# A nanobody against a Filimonas DUF3630 protein

Our target is a DUF3630 domain-containing protein from Filimonas, possibly just one domain of it: MKTRYHSTSTPTSSFSIVEDAATLHEFYSITRQLGNDKKVRFTSKTDEADNIEWHFTYRRRHLTLQYNIYNGITLFTHSQKDHTTAEQLVSSLLPNKAV

And here is the nanobody we start from: QVQLQESGGGLVQAGGSLRLSCAASGSDTRSSITGWYRQAPGKEREFVAAIASSGRTDYADSVKGRFTISRDNAKNTVYLQMNSLKPEDTAVYYCAVFDPTDINNDYWGQGTQVTVSS

Modelled complex:
């Protein structure tokens, strides 16, 4: 069973961008939008069969974009104080924007 | 920097097959997503297929079962095997690589023409 990150009971929050099974094209569209944002700086990524994580900073706050073939595309915070900033970023993303 | 060169396009009869190649130079070992896109005259560029470094693939619904994307890491080349081609597959086919460490975030080839005659 896959577990979503906590949203309010720990320093981490999660924001679903695509709630159902997602495609690589949808993930690429989101990462392209993030990469075009001057306030975003890529730091690292992992790429596994079922899961890709894109680690970055947005306005100097550490965030993670996760692509999971079962859970979709999710943004995680690593500090509860970043919840509002992450929520604003998520609201600006379009999962099917043409490339 | 990554430079991409497509090849393998051409004219083929409906029902035929073609294999496109996308050779990358400038080293793209960063677990990039590599994809094929196509654009017919007067239409927007549309997604065809993609492959992650893990080997996971996705396809547009219109090509599932007919097209296969694959990668040869030794040659730094991604292939698109196109079978059972239809006139509606006629387009310029582009390969693209997403590199998350680059400020522009993506690289595109010049494209290769595929023309499917009935």
């Amino acid at each position: 069973m896959k577990t979503r990150y906590h949203s309010t009971s720990t320093p981490t929050s999660s924001f679903s961008i695509v709630e159902d099974a997602a495609t690589l094209h949808e993930f690429y569209s989101i990462t392209r939008q993030l990469g075009n944002d001057k306030k975003v700086r890529f730091t690292s990524k992992t790429d596994e069969a079922d899961n890709i994580e894109w680690h970055f900073t947005y306005r100097r706050r550490h965030l993670t974009l996760q692509y999971n073939i079962y859970n979709g595309i999710t943004l995680f915070t690593h500090s509860q104080k970043d919840h509002t900033t992450a929520e604003q970023l998520v609201s600006s993303l379009l999962p099917n924007k043409a490339v | 920097q990554v430079q991409l060169q497509e090849s393998g396009g051409g004219l083929v009869q409906a029902g035929g097959s073609l294999r496109l190649s996308c050779a990358a130079s400038g080293s793209d070992t960063r677990s990039s997503i590599t994809g094929w896109y196509r654009q017919a005259p007067g239409k927007e560029r549309e997604f065809v297929a993609a492959i992650a470094s893990s080997g996971r693939t996705d396809y547009a619904d219109s090509v599932k079962g007919r097209f296969t994307i694959s990668r040869d890491n030794a040659k730094n080349t991604v292939y698109l095997q196109m079978n059972s081609l239809k006139p509606e597959d006629t387009a310029v086919y582009y390969c693209a690589v997403f590199d998350p460490t680059d400020i522009n975030n993506d690289y595109w080839g010049q494209g290769t023409q595929v023309t499917v005659s009935s």

The target site includes helical residues from Leu24 to Asn36, strand residues such as Phe42, Lys45, Asp47 and Trp54, and neighbouring loops. Plausible as they may look, all the structures and binding effects here are computed, and none is measured.

We compare each mutant with the best design so far, the incumbent. Mutations are always in the nanobody, which is numbered sequentially rather than by an antibody scheme.

## CDR1 and CDR3 at the helical face

We begin with I33Y in CDR1 and F98Q in CDR3. The starting design has no reliable placement, so neither old residue has contacts to report. The pair brings a predicted gain and becomes the incumbent. Tyr33 settles against the target's Phe27, Tyr28, Ile52 and Trp54. Gln98 lies against target Tyr28, Thr31, Arg32 and Trp54, hydrogen-bonding to Thr31 and the Tyr28 backbone. An aromatic ring plausibly suits the greasy patch and an amide its polar edge, but we cannot divide the credit.

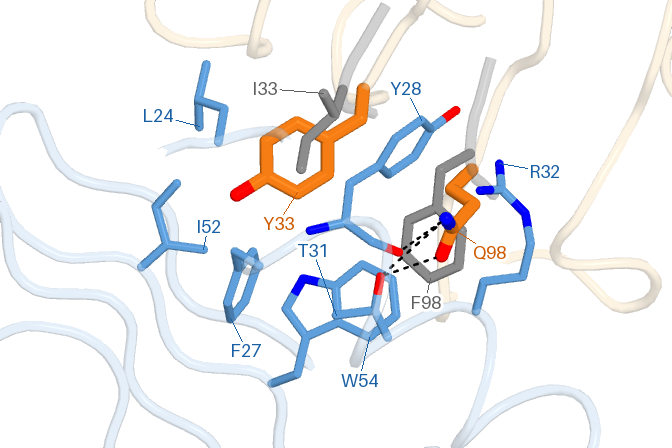
I33Y and F98Q near target Tyr28, Thr31, Arg32 and Trp54, with old side chains gray, new ones orange and target residues blue. Each close-up shows one of several predicted models, with close polar atoms joined by dashes; some don't hold up in repeat predictions, and the text doesn't count them.

Now take D106L in CDR3, where the aspartate forms a salt bridge with the target's Arg32. The predicted loss is large, and the complex no longer has a convincing arrangement. In this version of the loop, the charge pair may be needed to hold things in place.

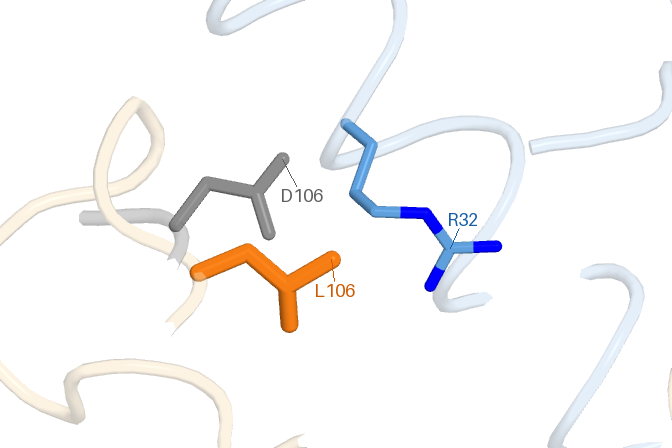
D106L beside target Arg32.

## CDR2 and its neighbouring loops

R56Y replaces a CDR2 arginine that rests on target Leu24, Tyr67 and Ile69 and hydrogen-bonds to Tyr67. Here we see a large predicted loss, with no dependable docking. A rigid ring probably cannot reproduce arginine's flexible reach.

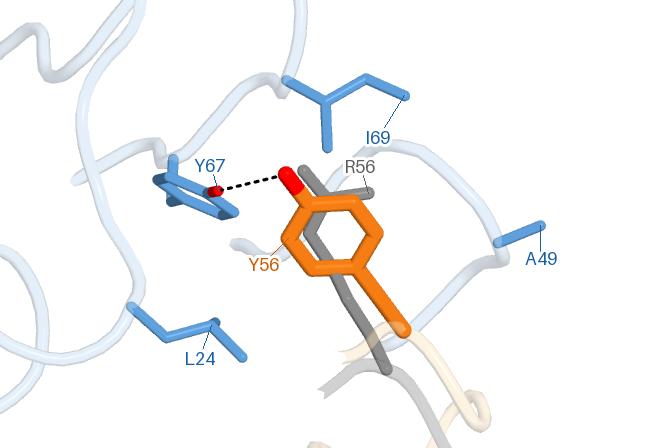
R56Y among target Leu24, Ala49, Tyr67 and Ile69.

Consider S32D with N104G. The nanobody's Ser32 only grazes target Lys45, and its Asn104 has no lasting partner. The outcome is a predicted loss, and the placement becomes uncertain. Such sparse contacts do not explain why.

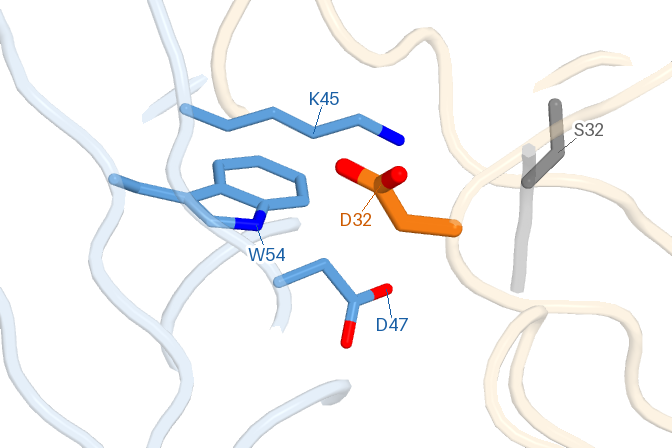
S32D, overlaid on the incumbent's pose, near target Lys45, Asp47 and Trp54.

I103P with D106L changes an isoleucine without steady target contact and the aspartate paired with target Arg32. This gives a predicted loss and no trustworthy pose. The missing salt bridge may contribute, and proline also restricts the loop's backbone.

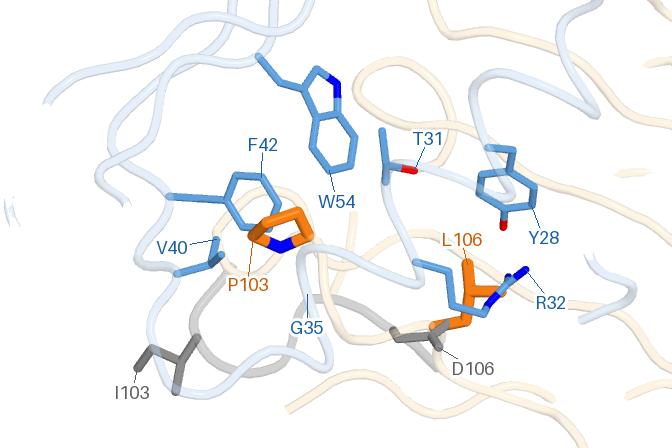
I103P and D106L, overlaid on the incumbent's pose, near target Thr31, Arg32, Phe42 and Trp54.

Next come D58T and A96Y. Asp58 in CDR2 touches target Leu24 and hydrogen-bonds to the backbone of Leu24 and His25, while Ala96 in CDR3 just brushes target Arg32. A large predicted loss follows, leaving the binding mode unresolved. Aspartate is well suited to exposed backbone amides at the start of a helix, so threonine may be a poor substitute. Tyrosine could also be too bulky.

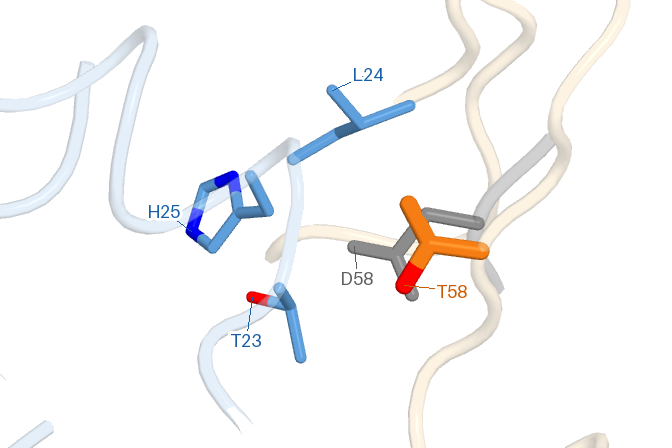
D58T beside target Thr23, Leu24 and His25.

D58S changes that same backbone-binding aspartate, and its companion P100D replaces a CDR3 proline lying against target Phe42, Lys45 and Trp54. Together they produce a large predicted loss, with no settled placement. Losing Asp58 is a common thread, though either mutation could be responsible.

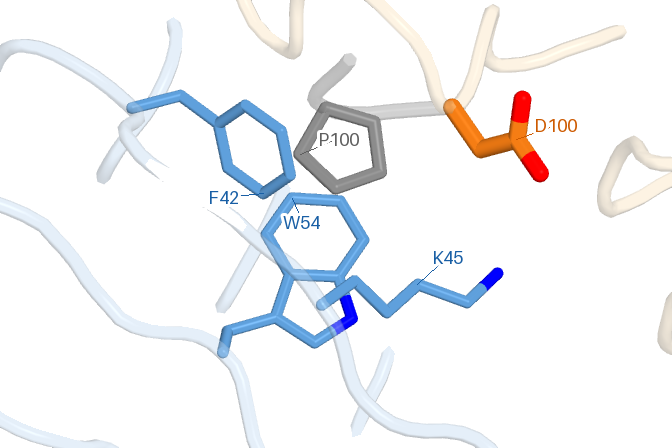
P100D near target Phe42, Lys45 and Trp54.

## CDR3 around target Arg32 and Asn36

Now combine N104G, at the asparagine without a steady partner, with D106L, at the salt bridge to target Arg32. We get a large predicted gain and a new incumbent, carrying both on top of I33Y and F98Q.

The Gly104 backbone hydrogen-bonds to target Asn36, and Leu106 leans on Arg32. The nanobody's Tyr37 gains a hydrogen bond to target His25, Gln98 gains one to Arg32, and Ile103 reaches Thr31. Some contacts go, including Asp58's bond to the target His25 backbone and Gln98's contact with Trp54.

Remember that each mutation has already appeared in a losing mutant. Adding glycine is what separates this design from D106L alone, so its backbone freedom may allow a loop shape in which leucine fits.

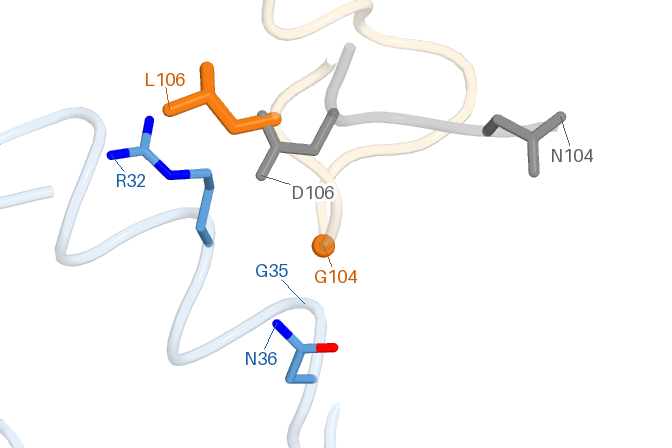
N104G and D106L near target Arg32, Gly35 and Asn36, with the previous binder overlaid on the new pose.

I103T and G104T alter the same loop. Ile103 now sits against target Thr31, Phe42 and Trp54, and Gly104 has its backbone bond to Asn36. The mutant suffers a large predicted loss and cannot be placed with confidence. Threonine offers less hydrophobic surface than isoleucine and less freedom than glycine, and either could matter.

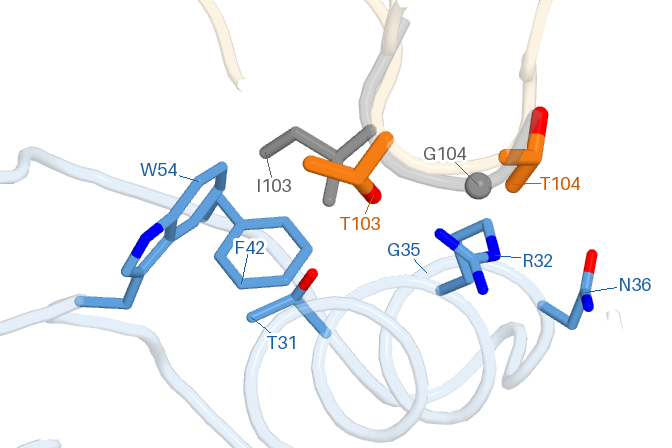
I103T and G104T near target Thr31, Asn36, Phe42 and Trp54.

What about S53N with G104H? Ser53 in CDR2 hydrogen-bonds to target Asp47, and Gly104 to Asn36. The predicted loss is large, with no clear pose. Histidine may obstruct the backbone's close approach, although asparagine could separately spoil the Asp47 contact.

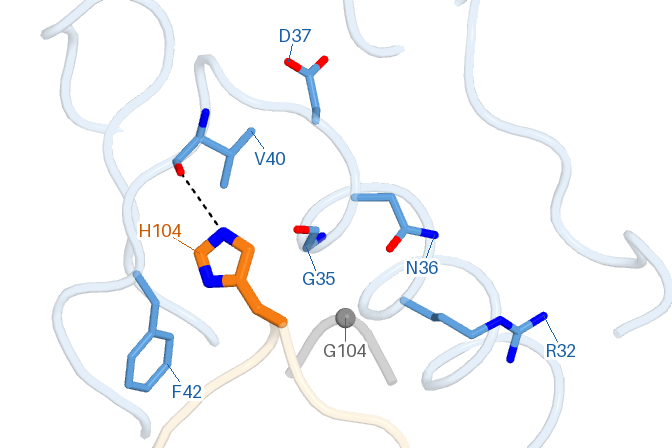
G104H near target Arg32, Gly35, Asn36 and Phe42.

## The patch at target Leu24 and Tyr28

Y33G and D58N meet at one patch. Tyr33 now covers target Leu24 and Tyr28, while Asp58 touches Thr23 and Leu24 and bonds to the Leu24 backbone. This pair incurs a large predicted loss, and its docking is unreliable. Glycine removes the ring and asparagine removes the charge, so both holds may weaken.

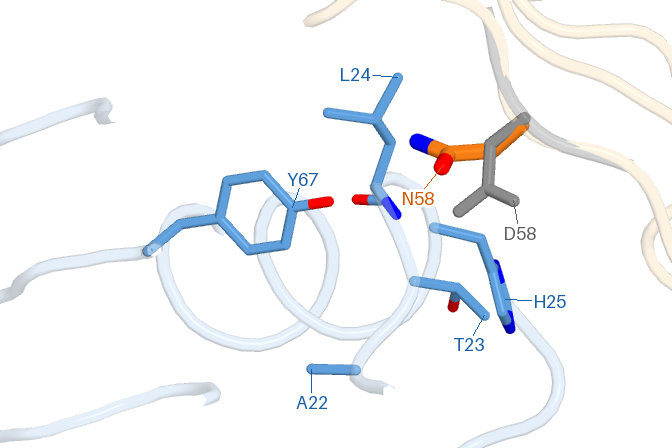
D58N, overlaid on the incumbent's pose, near target Thr23, Leu24 and His25.

Y33R replaces the same ring on target Leu24 and Tyr28, alongside P100V at a proline that now lacks steady contact. Again the result is a large predicted loss without a credible placement. Arginine may suit this hydrophobic patch poorly, particularly with the target's positive Arg32 nearby, but valine's effect is not separated out.

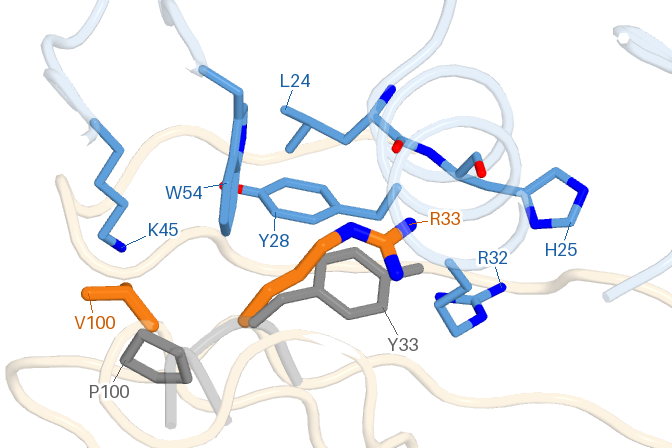
Y33R and P100V, overlaid on the incumbent's pose, near target Leu24, Tyr28, Arg32 and Lys45.

## CDR3 between helix and strand

L106I swaps the leucine resting on target Arg32 for its isomer. That alone causes a large predicted loss, and the pose becomes doubtful. Isoleucine branches closer to the backbone, which suggests that shape matters here beyond simple greasiness.

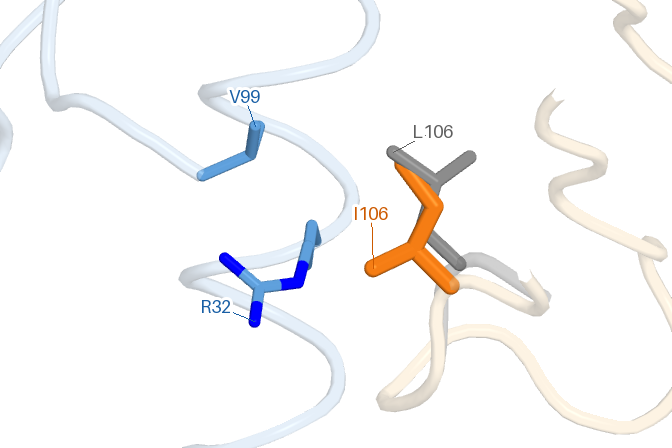
L106I near target Arg32 and Val99.

Take P100D by itself, at the proline with no persistent partner. It delivers a predicted gain and joins the incumbent. Asp100 forms a salt bridge with target Lys45 and touches Trp54. The nanobody's Ser53 also picks up a hydrogen bond to Lys45 and its Phe47 meets target Thr23, while Ser54 loses touch with target Glu48.

Charge pairing is the likely benefit. When we saw this mutation before, it came with D58S and a different CDR3, in which the proline had contacts to lose.

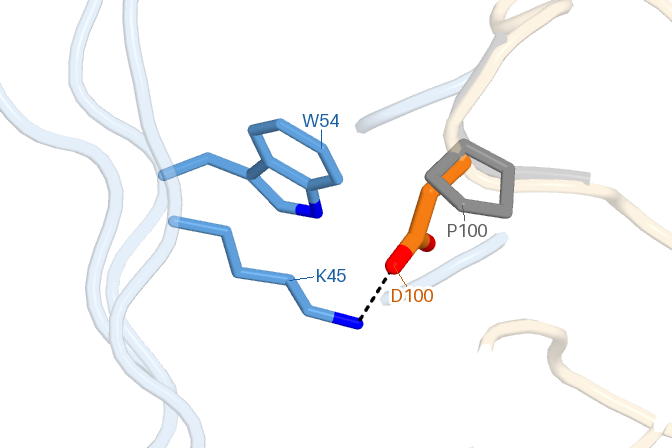
P100D beside target Lys45 and Trp54.

## The helical face and the strand at target Asp47

Y33F and L106Y change the residues lying on target Leu24 and Tyr28, and on Arg32, respectively. They bring a large predicted loss. Phe33 keeps the same partners, and Tyr106 spreads across target Tyr28, Thr31 and Arg32, hydrogen-bonding to Thr31. Gln98 gains contact with Tyr28 but loses its bond to Arg32, and the recent Ser53 and Phe47 contacts disappear. The bigger ring at 106 may disturb its neighbours, though the missing hydroxyl at 33 could matter too.

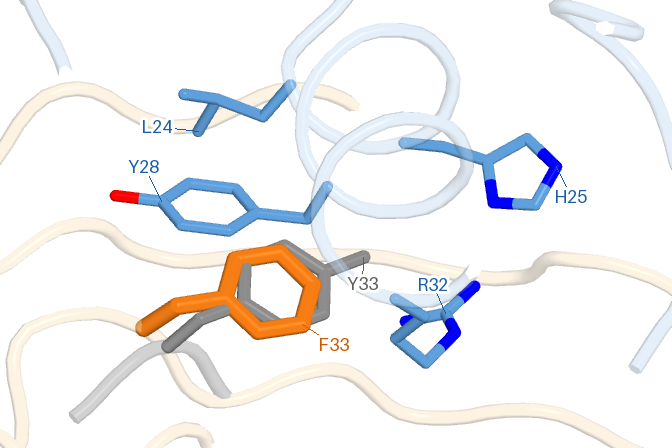
Y33F near target Leu24, His25, Tyr28 and Arg32.

In the mutant with T57S and I103P, we replace a threonine that skims target Leu24 and the isoleucine against Thr31, Phe42 and Trp54. It shows a predicted loss. Ser57 has no steady partner, and Pro103 retains only Trp54. The nanobody's Ser32, Ser54 and Arg56 gain contacts, but framework residues Tyr37, Arg45 and Phe47 each give one up. Proline's shorter reach is a plausible cause, although it is not isolated.

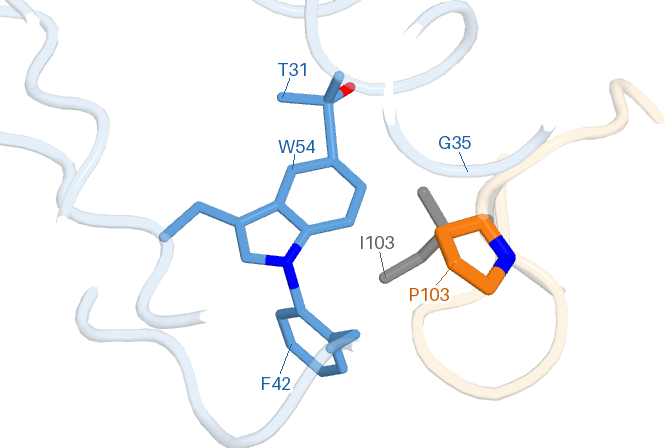
I103P near target Thr31, Gly35, Phe42 and Trp54.

A52W and S54Y enlarge two CDR2 residues. Ala52 touches target Leu24, and Ser54 hydrogen-bonds to Asp47 through both backbone and side chain. We find a large predicted loss and no well-defined complex. The rings probably crowd a close-fitting surface.

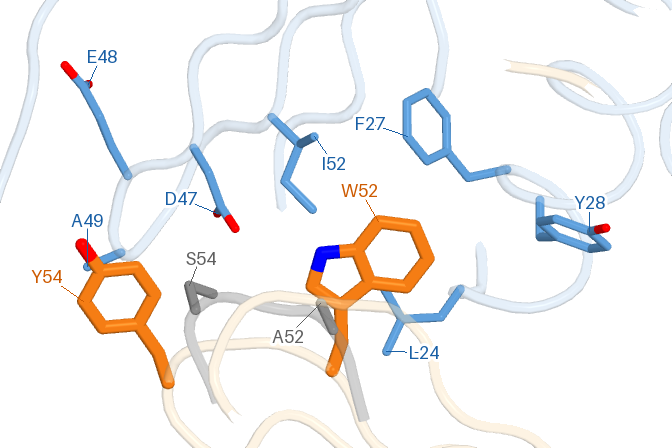
A52W and S54Y near target Leu24, Tyr28, Asp47 and Glu48.

Y33W with L106Q returns to the tyrosine on target Leu24 and Tyr28 and the leucine on Arg32. The predicted loss is large, with no secure placement. Tryptophan may be too wide, or glutamine too polar to stand in for leucine.

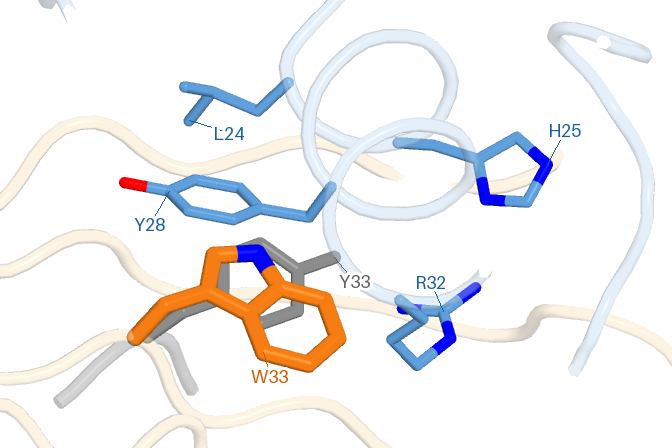
Y33W near target Leu24, His25, Tyr28 and Arg32.

## What this target wants

The best design carries I33Y, F98Q, P100D, N104G and D106L, with a confidently modelled interface and a large predicted gain over the start: QVQLQESGGGLVQAGGSLRLSCAASGSDTRSSYTGWYRQAPGKEREFVAAIASSGRTDYADSVKGRFTISRDNAKNTVYLQMNSLKPEDTAVYYCAVQDDTDIGNLYWGQGTQVTVSS

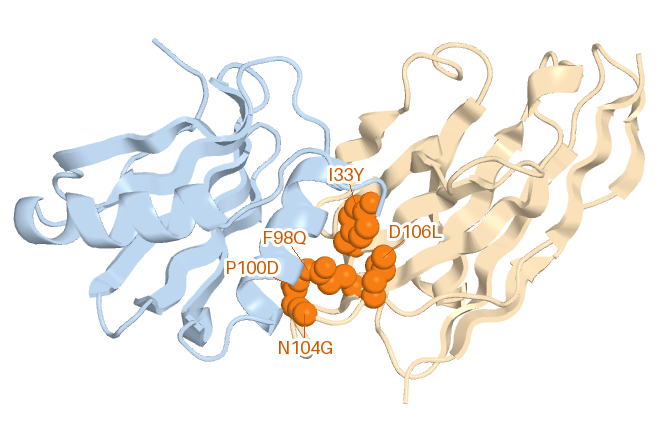
The whole final complex, with the target pale blue, the binder pale orange and side chains that differ from the start as orange spheres.

Along the target's helical face, the predictions favor tyrosine at nanobody position 33 over Leu24 and Tyr28, and glutamine at 98 bonding to Thr31 and Arg32. They favor isoleucine at 103 against Thr31, Phe42 and Trp54, and glycine at 104 together with leucine at 106, meeting Asn36 and Arg32.

Elsewhere, they favor aspartate at 100 for target Lys45 and at 58 for the Leu24 backbone. The preferred CDR2 keeps alanines at 50 and 52 against Leu24, serines at 53 and 54 for Asp47, and arginine at 56 reaching Ala49 and Ile69. Framework residues Tyr37, Arg45, Phe47 and Trp108 complete the interface around target Thr23, His25 and Val99.

The predictions argue against bulky rings in CDR2, replacing Tyr33 or Asp58, putting a side chain back at 104, and swapping Leu106 even for its isomer. Much of that evidence comes from paired mutations, so hold it loosely, and remember that a mutation's predicted effect can reverse when its neighbours change.